A protein surface rich in methionine, leucine and valine asks a binder to cover flexible, greasy side chains while accommodating the charges around their edge. The DUF3617 domain-containing protein from Sphingomonas posed this problem at a site built from strands, a helix and loops.

Target sequence: MKRIAVLLPVILAACNSGPSVTATNASVEEVSNKVAAAQGSGNFIRPGQWTSKATVNLEMPGMDKMPPETVQKMKEAASKGVEATTCVTEADVKSPKAGMFGGDKSCRYDHYTMAGGTIDAKLTCEAQGQKRVMTVKGTYSADSYHIESTAEAGPMGKMSSTIDAKRTGECTGKEKS

Starting minibinder sequence: SFVDDFVEAARKVEPDMDPEFFKDFLEFYAKGDLGEGVYSLIKDFSDSGNSLLARAVIKIFIELYEFYKNQ

Backbone model:
Amino acid sequence: MKRIAVLLPVILAACNSGPSVTATNASVEEVSNKVAAAQGSGNFIRPGQWTSKATVNLEMPGMDKMPPETVQKMKEAASKGVEATTCVTEADVKSPKAGMFGGDKSCRYDHYTMAGGTIDAKLTCEAQGQKRVMTVKGTYSADSYHIESTAEAGPMGKMSSTIDAKRTGECTGKEKS
Amino acid sequence: SFVDDFVEAARKVEPDMDPEFFKDFLEFYAKGDLGEGVYSLIKDFSDSGNSLLARAVIKIFIELYEFYKNQ
Repeated sequence: MKRIAVLLPVILAACNSGPSVTATNASVEEVSNKVAAAQGSGNFIRPGQWTSKATVNLEMPGMDKMPPETVQKMKEAASKGVEATTCVTEADVKSPKAGMFGGDKSCRYDHYTMAGGTIDAKLTCEAQGQKRVMTVKGTYSADSYHIESTAEAGPMGKMSSTIDAKRTGECTGKEKS
Repeated sequence: SFVDDFVEAARKVEPDMDPEFFKDFLEFYAKGDLGEGVYSLIKDFSDSGNSLLARAVIKIFIELYEFYKNQ
């Protein structure tokens, strides 16, 4: 079988062998440790200066009873979002304990996958006697990522959010919020 | 109190904001659990290190207050 013996080894060797994480029913700490360990052969993203923009959309109970101009103002504010420029160090990349995807100690990952330029996760958190389910999906490369998330926000109804981030160069020491 | 906790979290994001603004705004939305839900969301993002998302939520409510203040 000339076809497969020669080409398959080359194709498999050409496959991206970059860092990969999969976890099920895991704490935030367990996932964080796995992410750190997976980067032994290379980081998921490059350290450096990063500029991020976050937007949110809230689907609150009672929005249909609000004046239309109030709802429009909310949507305008939400679409503006917020921006920040930060310095992401090598240590930050290797140990992303900042809860980049919204998890805290009250949460467990039902599922977490970060591999091949994609992120897919689901968290269940309990706070104040309320159970919240959060989902995270996105894409990444060495120099950019795009994250979409959803969360049930109890009395607030539902929230969705988007984070778009790009590496913009080397840190200057003037990076802030 | 939840109002005081909300004001504290919001001032970490926008330190020049008048704290009485948030108190007046939360009382406006306090019917039902809306104000408590807003605080809980901001606290969850802040506690998990997602200050950018916390700021985005706070920005919505800052702009809503400015809109209502000018009615």

All structures were computed, as was every judgment of whether binding rose, fell or held steady; nothing was measured. Each variant added binder mutations to the best design so far, called the reference. Initially, the binder's fourth helix made most of the contacts, supported by its third.

## Variant 1: K59N and F67H

K59N with F67H was expected to help binding. In the binder's fourth helix, N59 kept the lysine's contact with target V82 but left target K80, perhaps easing repulsion. F67 had lain against target E69, T70 and K73, a polar patch for a phenyl ring. H67 hydrogen-bonded to that glutamate and still rested on the lysine. Either mutation could have contributed, and both entered the reference.

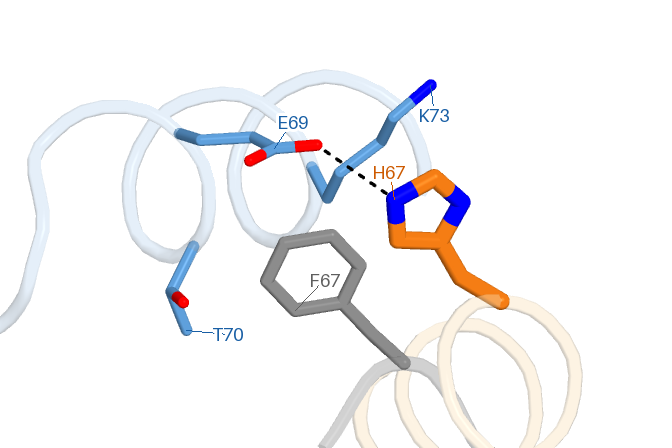
F67H beside target E69, T70 and K73, with the old side chain gray, the new one orange and target residues blue. Dashes in these pictures mark polar contacts in a single prediction; some don't hold up in repeat predictions, and the text doesn't count them.

## Variant 2: E36A and N59I

Together, E36A and N59I were expected to hurt badly. Binder E36, in the third helix, had only grazed target M156, while binder N59 had rested on target V82. The variant could not be placed reliably, so no new contacts explained the loss. Isoleucine's branched shape may have fitted poorly, but it was not tested alone.

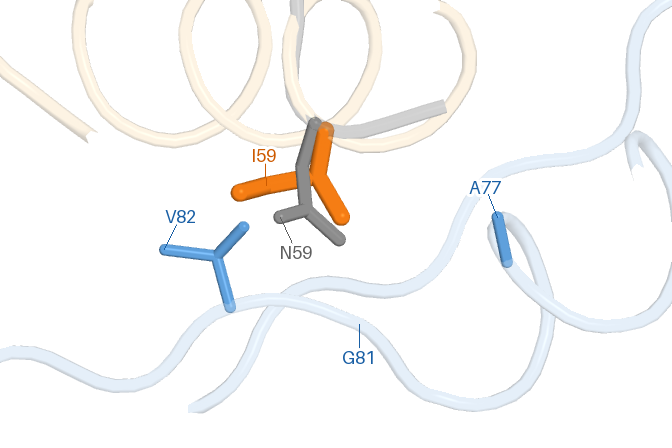
N59I with target A77, G81 and V82.

## Variant 3: E36K and L41F

Predicted binding was essentially unchanged by E36K and L41F. Binder K36 found no lasting partner. Also in the third helix, L41 had brushed target L58 and M60, whereas F41 reached target A151 and M159. This new hydrophobic contact brought the pair no net benefit, and the reference stood.

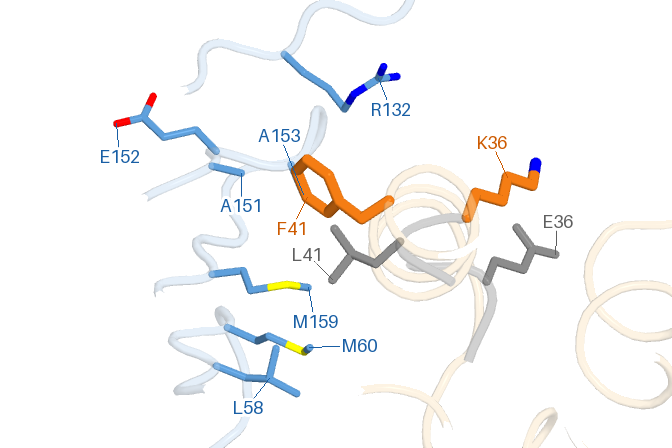
L41F and E36K near target L58, M60, A151 and M159.

## Variant 4: R55Y and Y68H

R55Y plus Y68H was expected to make little difference. Binder R55 had sat near the like charge of target K176, and Y55 lay on target V82 instead. At the end of the same helix, H68 lost the tyrosine's hydrogen bond to target T70. A gain and a loss may have cancelled; neither mutation was kept.

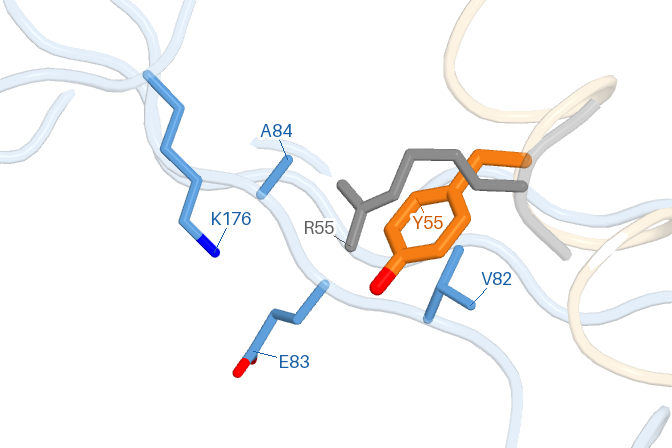
R55Y with target V82, E83, A84 and K176.

## Variant 5: R55F and I60L

A large loss was predicted for R55F with I60L, and no reliable binding position emerged. Binder I60 had nestled among target V56, L58, M74, A77 and A78. Leucine has the same volume but branches differently, which can matter in a close fit. Since an aromatic replacement for binder R55 had just been tolerated, I60L was the likelier cause, though this remained an inference.

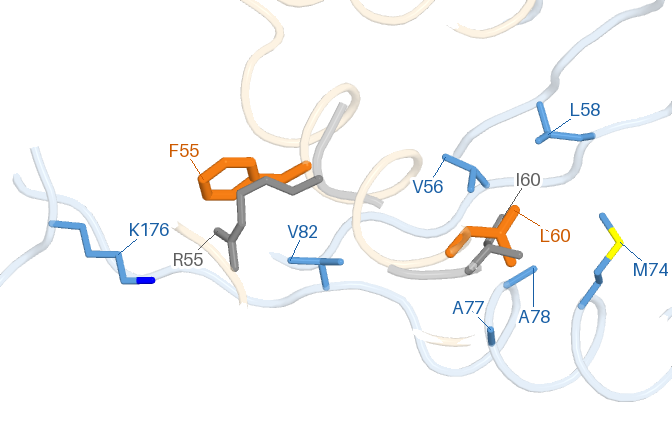
I60L and R55F with target V56, L58, M74, A77, A78, V82 and K176.

## Variant 6: E63S and L64F

The combination of E63S and L64F was expected to hurt severely. Binder E63 had touched target A77 and formed a salt bridge with target K80, while binder L64 had lain against target T70, K73 and M74. Serine probably could not span that gap, and phenylalanine may have crowded the target's helix. Without a dependable model of the complex, neither explanation could be checked.

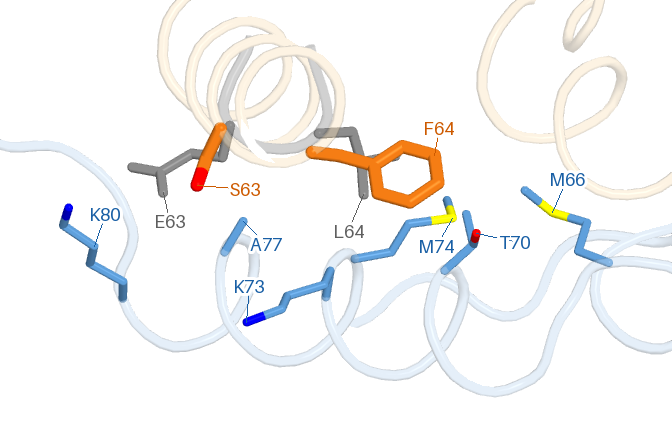
L64F and E63S, laid onto the earlier design's pose, with target M66, T70, K73, M74, A77 and K80.

## Variant 7: L26A and H67D

L26A and H67D together were expected to help. Binder position 26, in the second helix, made no lasting target contact in either form. Binder D67 traded histidine's hydrogen bond to target E69 for one to target T70, and formed a salt bridge with target K73. Elsewhere, binder L41 gained contact with target M156, while binder Y29 left target M66 and T70. With several things changing, the salt bridge could not take sole credit. This variant became the reference.

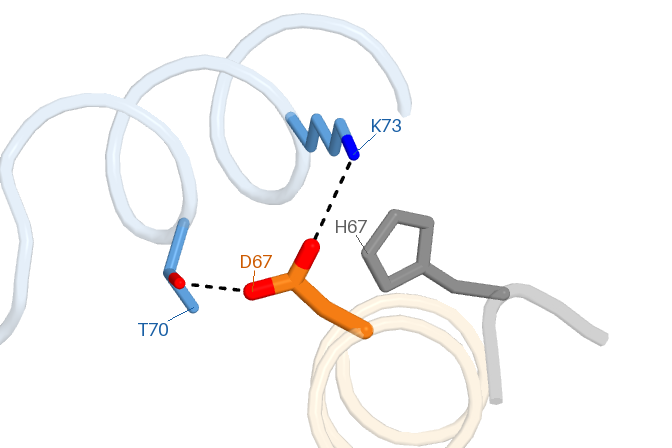
H67D with target T70 and K73, the old binder laid onto the new pose.

## Variant 8: N50Q

On its own, N50Q was expected to help, and it was carried forward. In the loop before the binder's fourth helix, asparagine had skimmed target G99, M100 and G102; glutamine skimmed target G99, G102 and G103. A longer amide might suit this glycine-rich loop, but such faint contacts did not explain the gain.

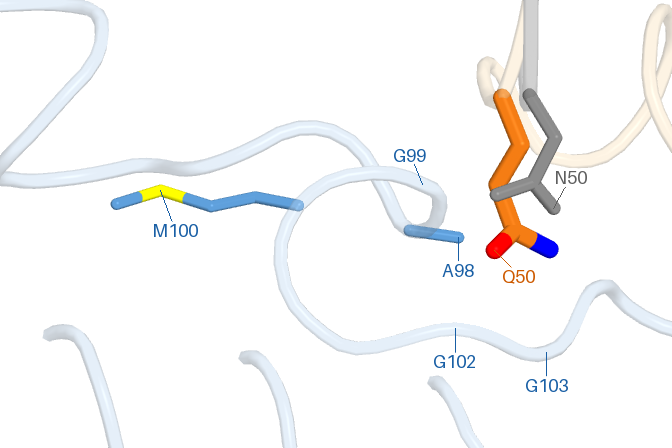
N50Q beside target A98, G99, M100, G102 and G103.

## Variant 9: K43E and N59E

Adding two acids through K43E and N59E was expected to hurt. In the third helix, binder position 43 lost its light touch on target Q128. Binder E59 only brushed target A77 and V82, much as asparagine had, and binder L52 lost target A84. A charge beside those nonpolar residues may have been unwelcome, although the mutations were not separated. Both were dropped.

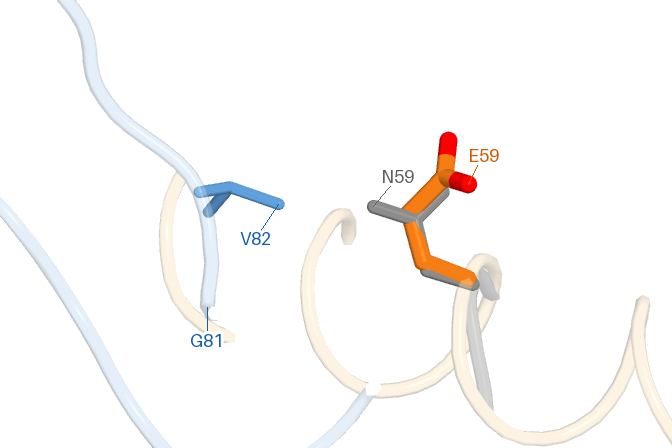
N59E with target G81 and V82.

## Variant 10: F61W

The single mutation F61W was expected to hurt greatly. From the fourth helix, binder F61 had fitted among target L58, M60, M74 and M156. Tryptophan kept the others but lost M74, as did binder E63, and binder D67 shifted its packing from target T70 to K73. The larger ring probably disturbed the seating of the whole helix.

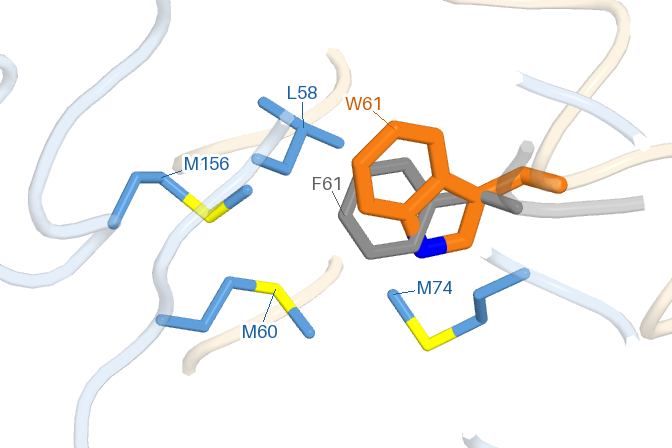
F61W among target L58, M60, M74 and M156.

## Variant 11: G37F and D44L

Predicted binding fell sharply with G37F and D44L, both in the third helix. Glycine had merely grazed target M156, whereas binder F37 pressed against target L58, M60, M156 and G157. Binder L44 still touched target R132 but could not keep aspartate's salt bridge to it. The binder shifted, and its E63 left target K73 and M74. Added bulk, the lost charge pair or both may have been responsible.

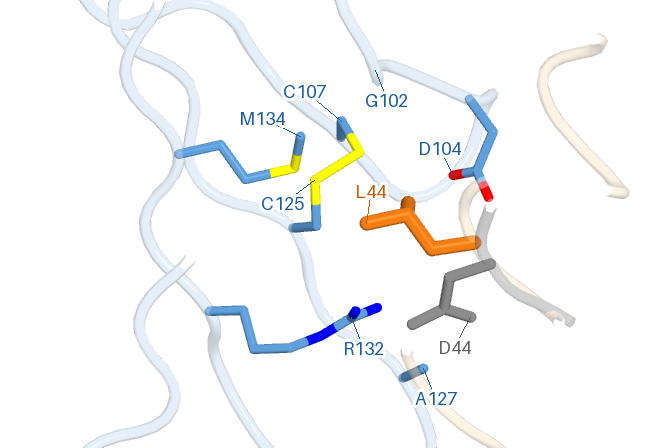
D44L near target D104 and R132.

## Variant 12: L52I

L52I was expected to be roughly neutral and was not adopted. Near the start of the binder's fourth helix, leucine had covered target S52, K53, A54, V82, E83 and A84. Isoleucine kept all but E83, suggesting that this strand surface tolerated different branching.

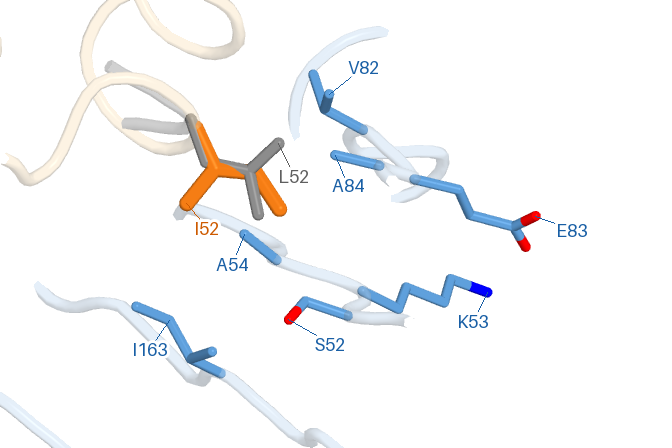
L52I over target S52, K53, A54, V82, E83 and A84.

## Variant 13: D44K and G49S

D44K paired with G49S was expected to hurt. Binder K44 lost the salt bridge and scarcely reached target R132, now a like charge. In the binder's loop, S49 gained only glancing contact with target G99 and M100. Both variants lacking binder D44 thus fared worse, pointing to its charge pair, although each carried a second mutation.

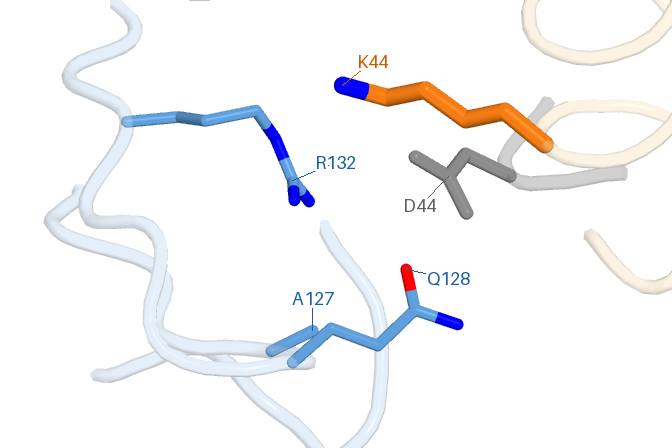
D44K with target A127, Q128 and R132.

## Variant 14: G32L and D67P

G32L and D67P were jointly expected to help, giving a new reference. Binder loop position 32 had no lasting target contact before or after. Binder P67 gave up aspartate's hydrogen bond and salt bridge, and only skimmed target T70. The contacts did not explain the gain; a change in the binder's own shape was possible. Evidently, the bridge to target K73 was dispensable.

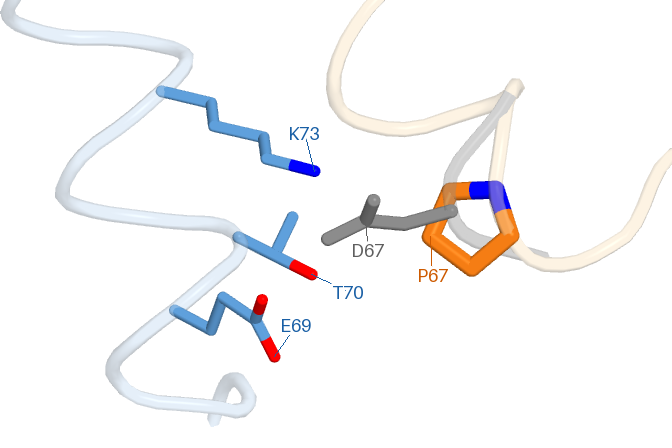
D67P with target E69, T70 and K73.

## Variant 15: L34M and L52M

No appreciable change in binding was expected from L34M and L52M. In the third helix, binder M34 settled against target M60, which leucine had only brushed. Binder M52 covered the same strand surface as leucine and added target K53. Flexible methionines apparently fitted without offering an advantage, so the reference stayed.

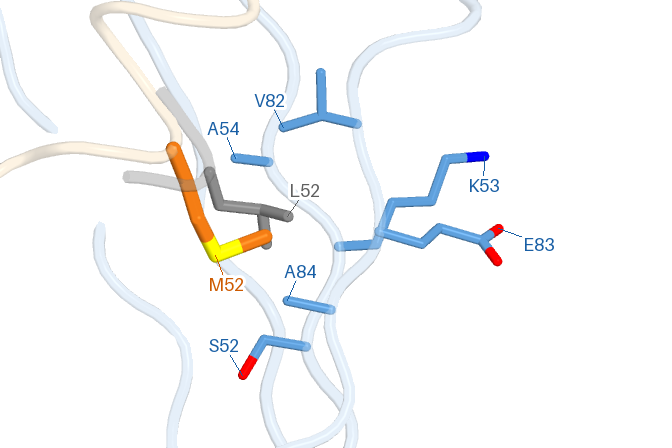
L52M over target S52, K53, A54, V82, E83 and A84.

## What the target wants

The best design was variant 14, carrying L26A, G32L, N50Q, K59N and F67P. Its interface was modelled confidently, and it was predicted to bind far better than the start.

Final sequence: SFVDDFVEAARKVEPDMDPEFFKDFAEFYAKLDLGEGVYSLIKDFSDSGQSLLARAVINIFIELYEPYKNQ

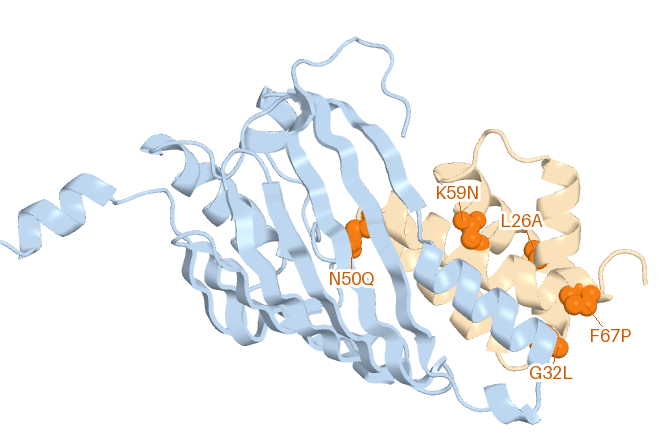
The final complex, with the target pale blue, the binder pale orange and side chains that differ from the start as orange spheres.

The predictions favored keeping the hydrophobic face of the binder's fourth helix: I60 against target V56, M74, A77 and A78, F61 among target L58, M60, M74 and M156, and L64 on target M66 and M74. Binder position 52 accepted leucine, isoleucine or methionine. Binder L41 and F45 covered target M159, and binder L53 met target I163, though the last two binder residues were never varied. At the edge, the predictions favored an aspartate at binder position 44 facing target R132, glutamine at 50 and, less certainly, asparagine at 59 and proline at 67.

The clearest thing to avoid was tryptophan at binder position 61. Paired mutations also cautioned against reshaping binder I60, enlarging L64 or G37, shortening E63, or removing the charge of D44. Overall, the predictions favored preserving the central fit and adjusting its periphery.